The target is replication factor A protein 3 from Ascomycota.

Target sequence: MDKPTPRINVSLCEQFVDQTVRMIVKVKKLKGDTALVDSCGLIEVHLNRDSNFIEGNAFEIIGKINPDLSVNVLTAINFGKDIDFEAVNLVVQVSHKYHELFY

Starting nanobody, numbered sequentially rather than by an antibody scheme: ELQLVESGGGLVQAGGSLTVSCAASGDISGIRAMGWSRQAPGKERELVAEITSLGFTLYADTVKGRFTISRDNAKNTLYLQMNSLKPEDTAMYYCAAKLIGEGPPAFSHWGQGTQVTVSG

This is the structural model for those sequences.
Amino acid sequence: MDKPTPRINVSLCEQFVDQTVRMIVKVKKLKGDTALVDSCGLIEVHLNRDSNFIEGNAFEIIGKINPDLSVNVLTAINFGKDIDFEAVNLVVQVSHKYHELFY
Amino acid sequence: ELQLVESGGGLVQAGGSLTVSCAASGDISGIRAMGWSRQAPGKERELVAEITSLGFTLYADTVKGRFTISRDNAKNTLYLQMNSLKPEDTAMYYCAAKLIGEGPPAFSHWGQGTQVTVSG
Repeated sequence: MDKPTPRINVSLCEQFVDQTVRMIVKVKKLKGDTALVDSCGLIEVHLNRDSNFIEGNAFEIIGKINPDLSVNVLTAINFGKDIDFEAVNLVVQVSHKYHELFY
Repeated sequence: ELQLVESGGGLVQAGGSLTVSCAASGDISGIRAMGWSRQAPGKERELVAEITSLGFTLYADTVKGRFTISRDNAKNTLYLQMNSLKPEDTAMYYCAAKLIGEGPPAFSHWGQGTQVTVSG
């Protein structure tokens, strides 16, 4: 419990390898226990059996970034179809811009 | 260093089929995705098809249902099967890769291309 789980999008994934992150993603495609999702870029995720992804829906995921830049999903919450991804992306950008200025 | 070498291009009649191939060699460990783009004379290069490390495929609307991208991981070879070819498919076809560590998710490494010419 040493630090808060950062909210990121795909543009930041390379900075968070081996860390647990939260992301709001749109599900683009499903294939078995994997998915292709979009969060300011496309990224591949490994699902568990309880994720219950729905193509076209937004989900908040908590997951660990792998060295190959895929994500192992730990938890997922369905946010439906009416998420404003432009607003989400802006919040992500602003939150990390403040981090860079102070840390 | 990653190298991409295309082959299999040629002249084909409209309605015909052709498979182009791309052999990947060198430092392949960093590849996140591979794909095909094409460029007709006087036009911008356009994405045709992409396949990701986990096997997700993406296609341009202009080729959906006619083209199939696939990859043989044992041979490190990317394929594009092109069916029902049209004269507007005439272009130089480029193999491309997205690599880890290159920021925005864009293709950054390209082959020299293979010419596909569709007559008719």

All structures and binding effects described here were computed, so experiments might show something different.

Following p.Leu54Phe, the nanobody was predicted to bind more weakly than the starting design, which remained the template, the best design so far and the basis for the next step. Leu54, in CDR2, had rested against target Thr34, Glu44 and His46. The variant could not be placed reliably on the target, leaving the cause unclear.

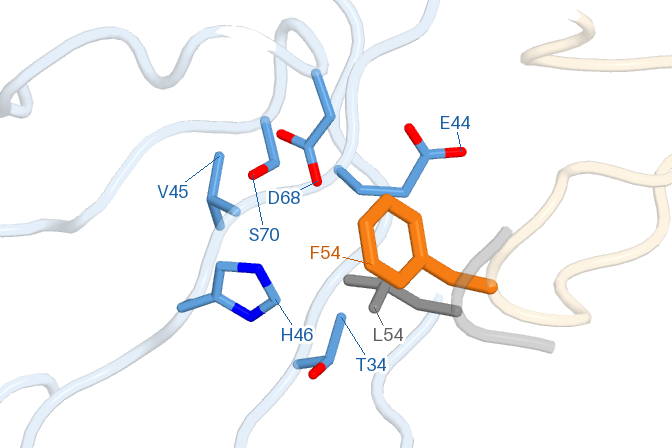
The p.Leu54Phe replacement, with the old side chain gray, the new one orange, and target residues including Thr34, Glu44 and His46 blue. Dashes in these pictures mark polar contacts in a single prediction; only those that persist from model to model count as bonds in the text.

The predicted affinity conferred by p.Arg32Leu/p.Phe56Trp trailed that of the template. Arg32, in CDR1, had touched target Leu69, while Phe56, in CDR2, had covered a strand surface formed by target Lys29 to Lys31, Thr34 to Leu36, and Glu44. No dependable model of the complex emerged, and neither replacement could be blamed individually.

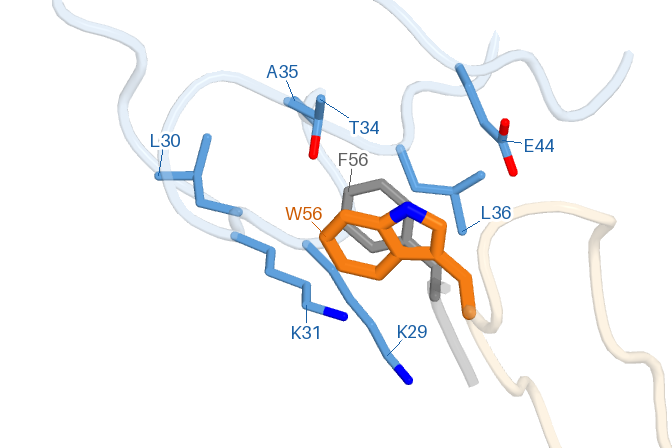
The p.Phe56Trp replacement beside target Lys29, Lys31, Leu36 and Glu44.

Next, p.Arg32Lys was examined, and modelled binding was essentially unaffected. The lysine gave up arginine's contact with target Leu69 for a salt bridge to target Glu44 and a hydrogen bond to the backbone of target Asp68. These changes may have offset each other, and the template kept arginine.

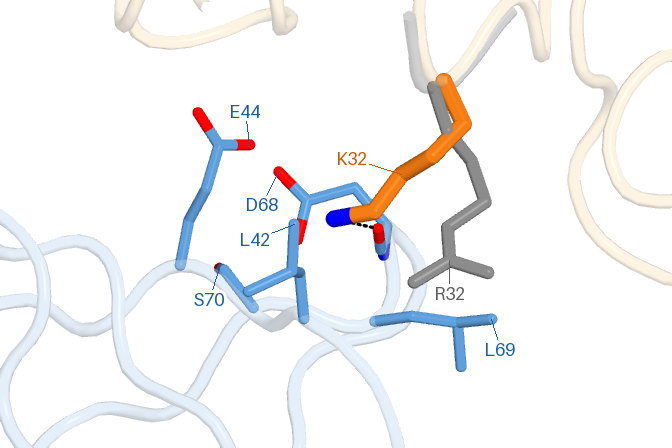
The p.Arg32Lys replacement with target Glu44, Asp68 and Leu69.

The computed binding outcome for p.Phe56Ile, relative to the template, was a large loss. The variant had no trustworthy position on the target. Isoleucine is hydrophobic too, but its smaller, branched side chain probably could not reproduce the broad contact that the flat ring had made with the target's strands.

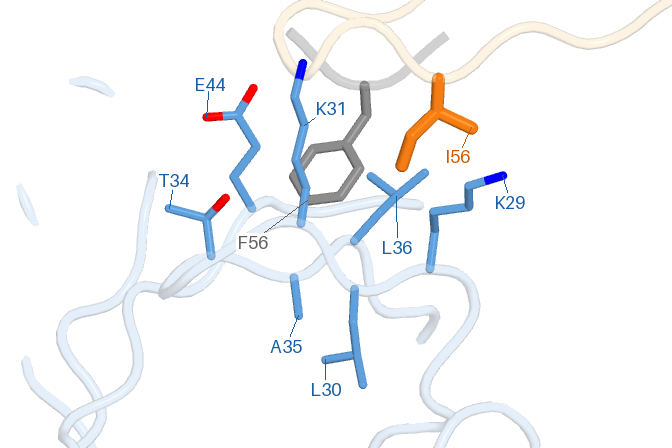
The p.Phe56Ile replacement among target Lys29, Thr34, Leu36 and Glu44.

Following p.Gly101Glu/p.Gly103Ser, the nanobody was expected to bind more weakly than the template. In CDR3, the backbone of Gly101 had hydrogen bonded to target Glu14, which Gly103 only grazed. Charge repulsion or lost glycine flexibility could have been responsible, but the variant's placement was uncertain and the replacements were not separated. Both glycines stayed.

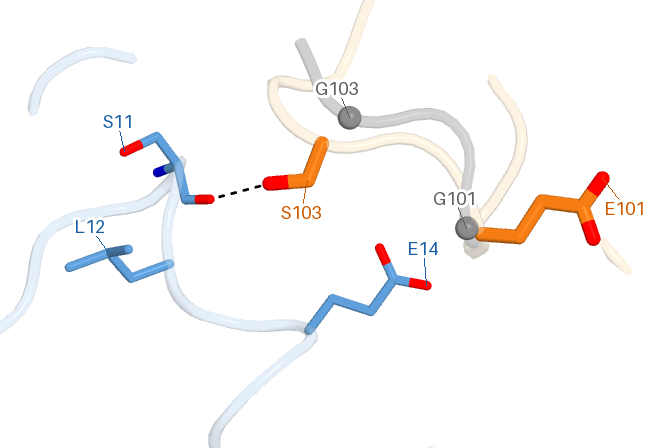
The p.Gly101Glu/p.Gly103Ser replacements near target Ser11, Leu12 and Glu14.

The predicted affinity conferred by p.Pro104Val exceeded that of the template. Neither residue made a persistent target contact from this CDR3 position, so direct interactions did not explain the gain. Removing the constraint of the proline ring may have let the loop settle more favorably. This variant became the template.

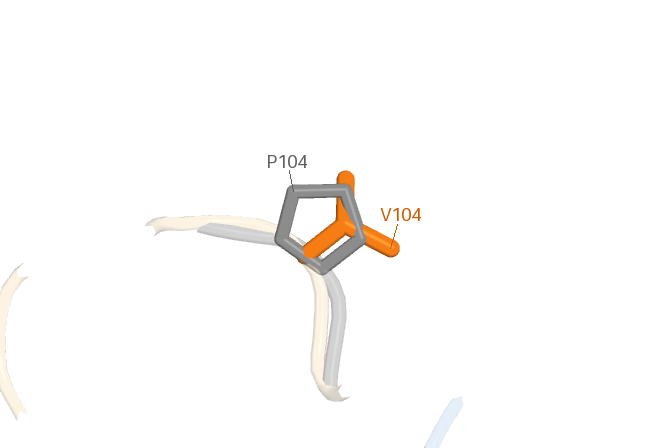
The p.Pro104Val replacement, with no target residue near enough to be drawn.

When p.Leu99Val was examined, modelled binding was enhanced, and the replacement was carried forward with Val104. The old CDR3 leucine had no lasting target contact, and valine merely brushed target Glu14. Elsewhere, binder Arg32 gained a salt bridge to target Glu44 and settled against target Asp68, hydrogen bonding to its backbone, while binder Leu54 left target His46. The benefit therefore seemed indirect.

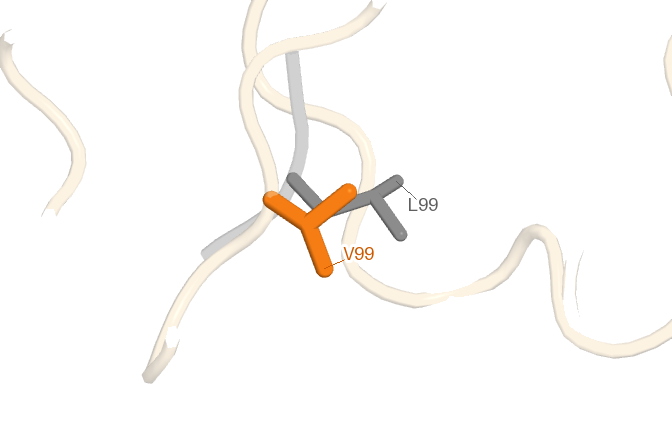
The p.Leu99Val replacement, with no target residue within drawing distance.

Against this new template, the computed binding outcome for p.Phe56His was a large loss. Histidine formed hydrogen bonds to target Thr34 and Glu44 but no longer lay against target Lys29, Leu30 and Lys31. Backbone hydrogen bonds from binder Leu54 to target Lys31 and binder Gly103 to target Glu14 also disappeared. New polar bonds apparently could not repay the loss of the phenyl ring's close fit.

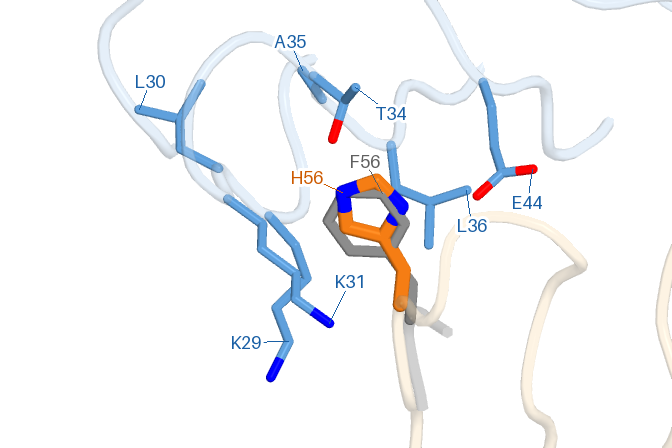
The p.Phe56His replacement with target Lys29, Lys31, Thr34 and Glu44.

Following p.Leu54His, the nanobody was predicted to bind more weakly, and the template was unchanged. Histidine kept the backbone hydrogen bonds to target Lys31 and Glu44, added a side-chain bond to Glu44, and shifted from target Thr34 to His46. Binder Arg32, however, lost its hold on target Glu44 and Asp68, which may have outweighed the additions.

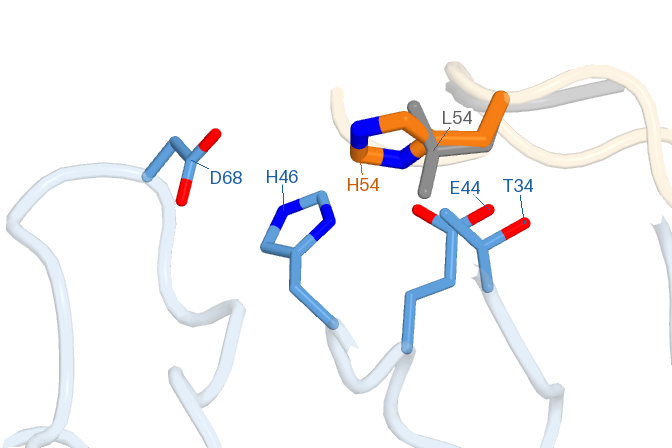
The p.Leu54His replacement beside target Thr34, Glu44, His46 and Asp68.

The expected affinity conferred by p.Gly101Arg fell far below that of the template. The backbone still bonded to target Glu14, but the arginine formed no salt bridge with it, and binder Arg32 again let go of target Glu44 and Asp68. Since the earlier variant carrying glutamate here had also fared poorly, the loop plausibly needed glycine's small size or flexibility more than either charge.

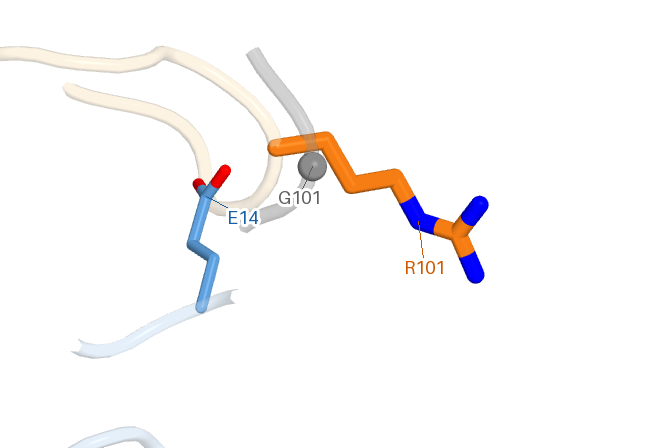
The p.Gly101Arg replacement next to target Glu14.

The next step examined p.Leu54Phe/p.Val99Thr, which left modelled binding about the same. The ring retained leucine's contacts and also reached target His46 and Ser70, while threonine, like valine, only skimmed target Glu14. Binder Arg32 exchanged its interactions with target Glu44 and Asp68 for contact with Leu69. Wider packing may have balanced the lost polar bonds, and neither replacement was kept.

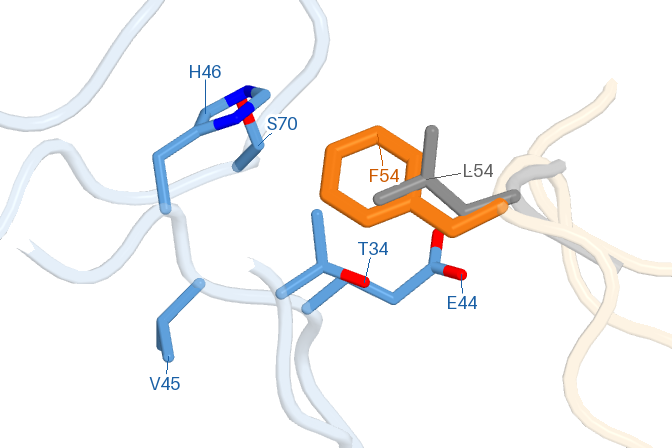
The p.Leu54Phe replacement with target Thr34, Glu44, His46 and Ser70.

The predicted binding outcome for p.Gly101Arg/p.Pro105Trp, compared with the template, was a large loss. Binder residue 101 no longer bonded to target Glu14. In CDR3, Pro105 had touched target Val10 and Gly41, whereas tryptophan touched Val10 and Ser11. Because p.Gly101Arg had been very costly alone, the effect of tryptophan was unclear, beyond its failure to rescue the variant.

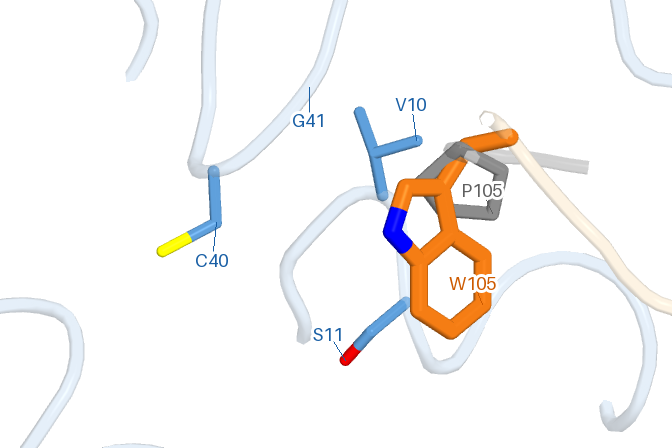
The p.Pro105Trp replacement near target Val10, Ser11, Cys40 and Gly41.

Following p.Ile100Ser, the nanobody was computed to bind far more weakly than the template. This CDR3 isoleucine had nestled against target Asp68 and Leu69, but serine made only glancing contact with target Glu14 and Leu69. The salt bridge from binder Arg32 to target Glu44 was lost too. A small polar side chain probably left this packing site underfilled.

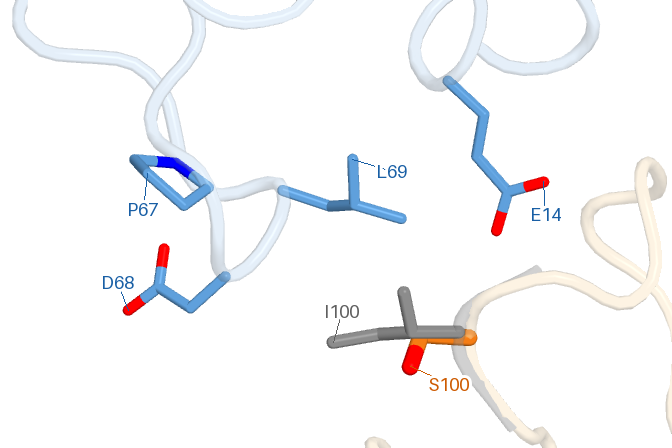
The p.Ile100Ser replacement among target Glu14, Pro67, Asp68 and Leu69.

The predicted affinity conferred by p.Leu58Val roughly equalled that of the template. Leucine, in CDR2, had leaned on target Leu36 and Leu42, which the shorter valine scarcely reached. That packing thus appeared to contribute little, although the template retained leucine.

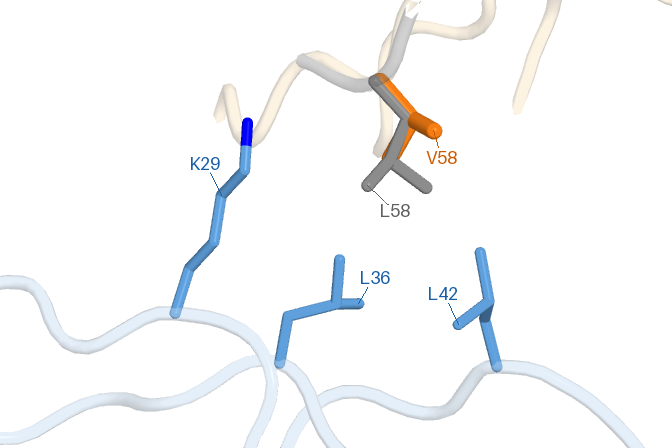
The p.Leu58Val replacement beside target Lys29, Leu36 and Leu42.

When p.Arg32Lys/p.Leu54Phe was examined, modelled binding was enhanced, and both replacements entered the template. Lysine preserved the salt bridge to target Glu44 and the bond to the backbone of target Asp68, while its packing moved from Asp68 to Leu69. Phenylalanine added contact with target His46 and Ser70. Binder Ser53 also gained a hydrogen bond to target Glu44, and binder Leu58 reached target Lys29.

Neither replacement had helped alone in the starting design. Lysine may have allowed the ring and the salt bridge to coexist, but Val99 and Val104 were now present as well, so the credit belonged to the pair in this background.

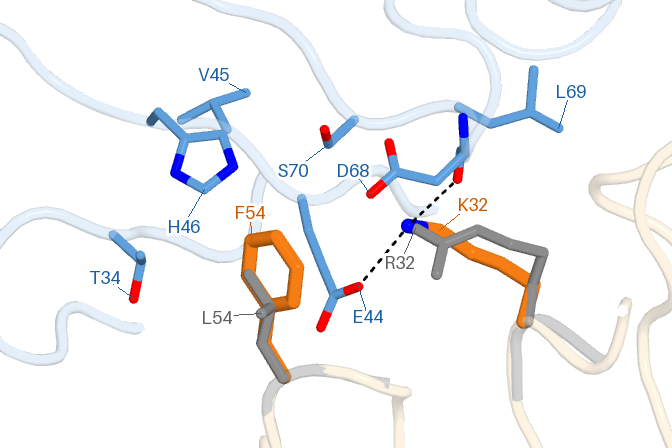
The p.Arg32Lys/p.Leu54Phe replacements with target Glu44, His46, Asp68, Leu69 and Ser70.

The computed binding outcome for p.Ile100Tyr, against the updated template, was a large loss. Tyrosine kept contact with target Leu69 but not Asp68, and the backbone bond from binder Gly103 to target Glu14 vanished. Together with the serine result, this suggested a site suited to a medium-sized aliphatic side chain.

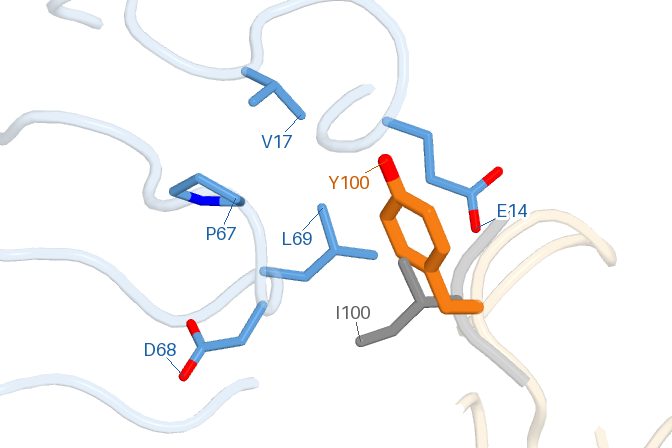
The p.Ile100Tyr replacement near target Glu14, Val17, Asp68 and Leu69.

Following p.Ser53Arg/p.Ile100Tyr, the nanobody was expected to bind far more weakly than the template. Ser53, in CDR2, had hydrogen bonded to target Glu44, and binder Ile100 had lain against target Asp68 and Leu69. The new complex was too uncertain to interpret. Tyrosine alone had already caused a large loss, so little could be inferred about arginine.

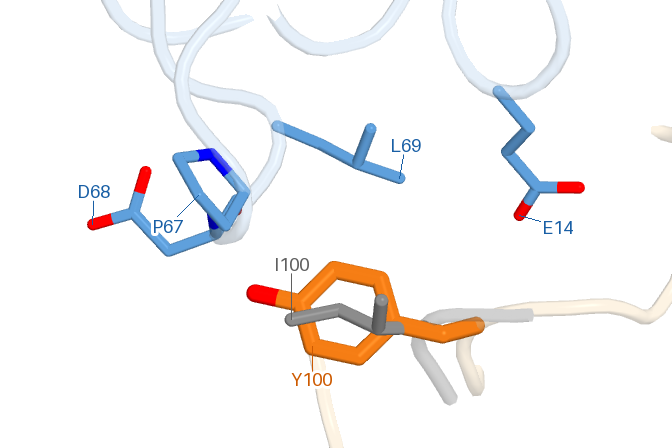
The p.Ile100Tyr replacement with target Glu14, Pro67, Asp68 and Leu69.

The predicted affinity conferred by p.Phe56Trp trailed that of the template by a wide margin. Tryptophan touched the same target residues as phenylalanine, and binder Val104 gained contact with target Glu14. However, binder Phe54 lost its backbone bond to target Lys31, and binder Pro105 parted from target Gly41. The larger ring may have fitted only by displacing other parts of the interface.

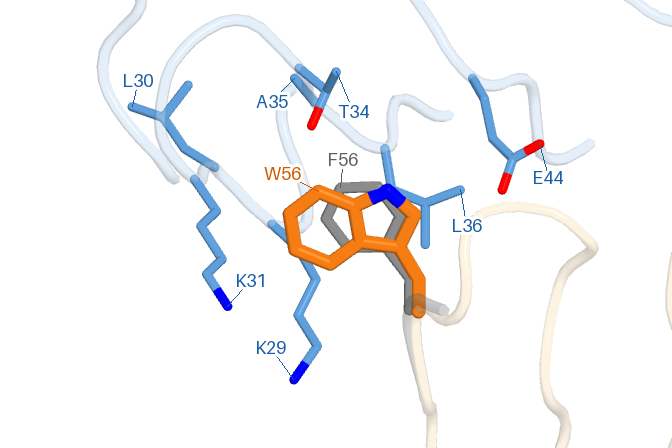
The p.Phe56Trp replacement among target Lys29, Lys31, Thr34 and Leu36.

The best design overall carried p.Arg32Lys/p.Leu54Phe/p.Leu99Val/p.Pro104Val. It was predicted to bind far more strongly than the starting nanobody, and its interface was modelled with confidence.

Final sequence: ELQLVESGGGLVQAGGSLTVSCAASGDISGIKAMGWSRQAPGKERELVAEITSFGFTLYADTVKGRFTISRDNAKNTLYLQMNSLKPEDTAMYYCAAKVIGEGVPAFSHWGQGTQVTVSG

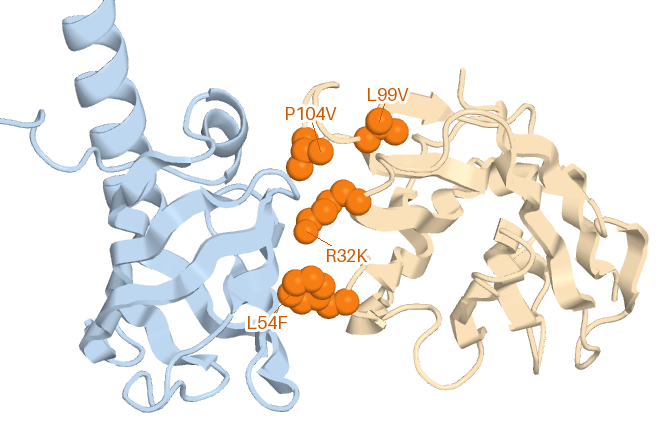
The whole final complex, with the target pale blue, the binder pale orange, and side chains that differ from the start as orange spheres.

The predictions favored a binder that covered the target's strands with CDR2 and surrounded target Glu44 with polar partners. Binder position 56 called for phenylalanine, since isoleucine, histidine and tryptophan were all much poorer. Binder Thr52, Ser53 and the backbone of residue 54 supplied hydrogen bonds to target Glu44, and a positive side chain at binder position 32 supplied a salt bridge. Phe54 extended the binder's reach to target His46 and Ser70, but was favored only alongside Lys32, Val99 and Val104.

In CDR3, the predictions favored isoleucine at 100 against target Asp68 and Leu69, and glycine at 101, whose backbone bonded to target Glu14, as did that of binder Gly103. Valines at binder positions 99 and 104 seemed to help indirectly, although Val104 touched target Leu69 in the final complex. In CDR2, position 58 accepted either leucine or valine. The changes to avoid were a different size or shape at binder position 56, a small polar or bulky aromatic residue at 100, a long charged residue at 101, and histidine at 54 or 56, where extra hydrogen bonds came with weaker predicted binding.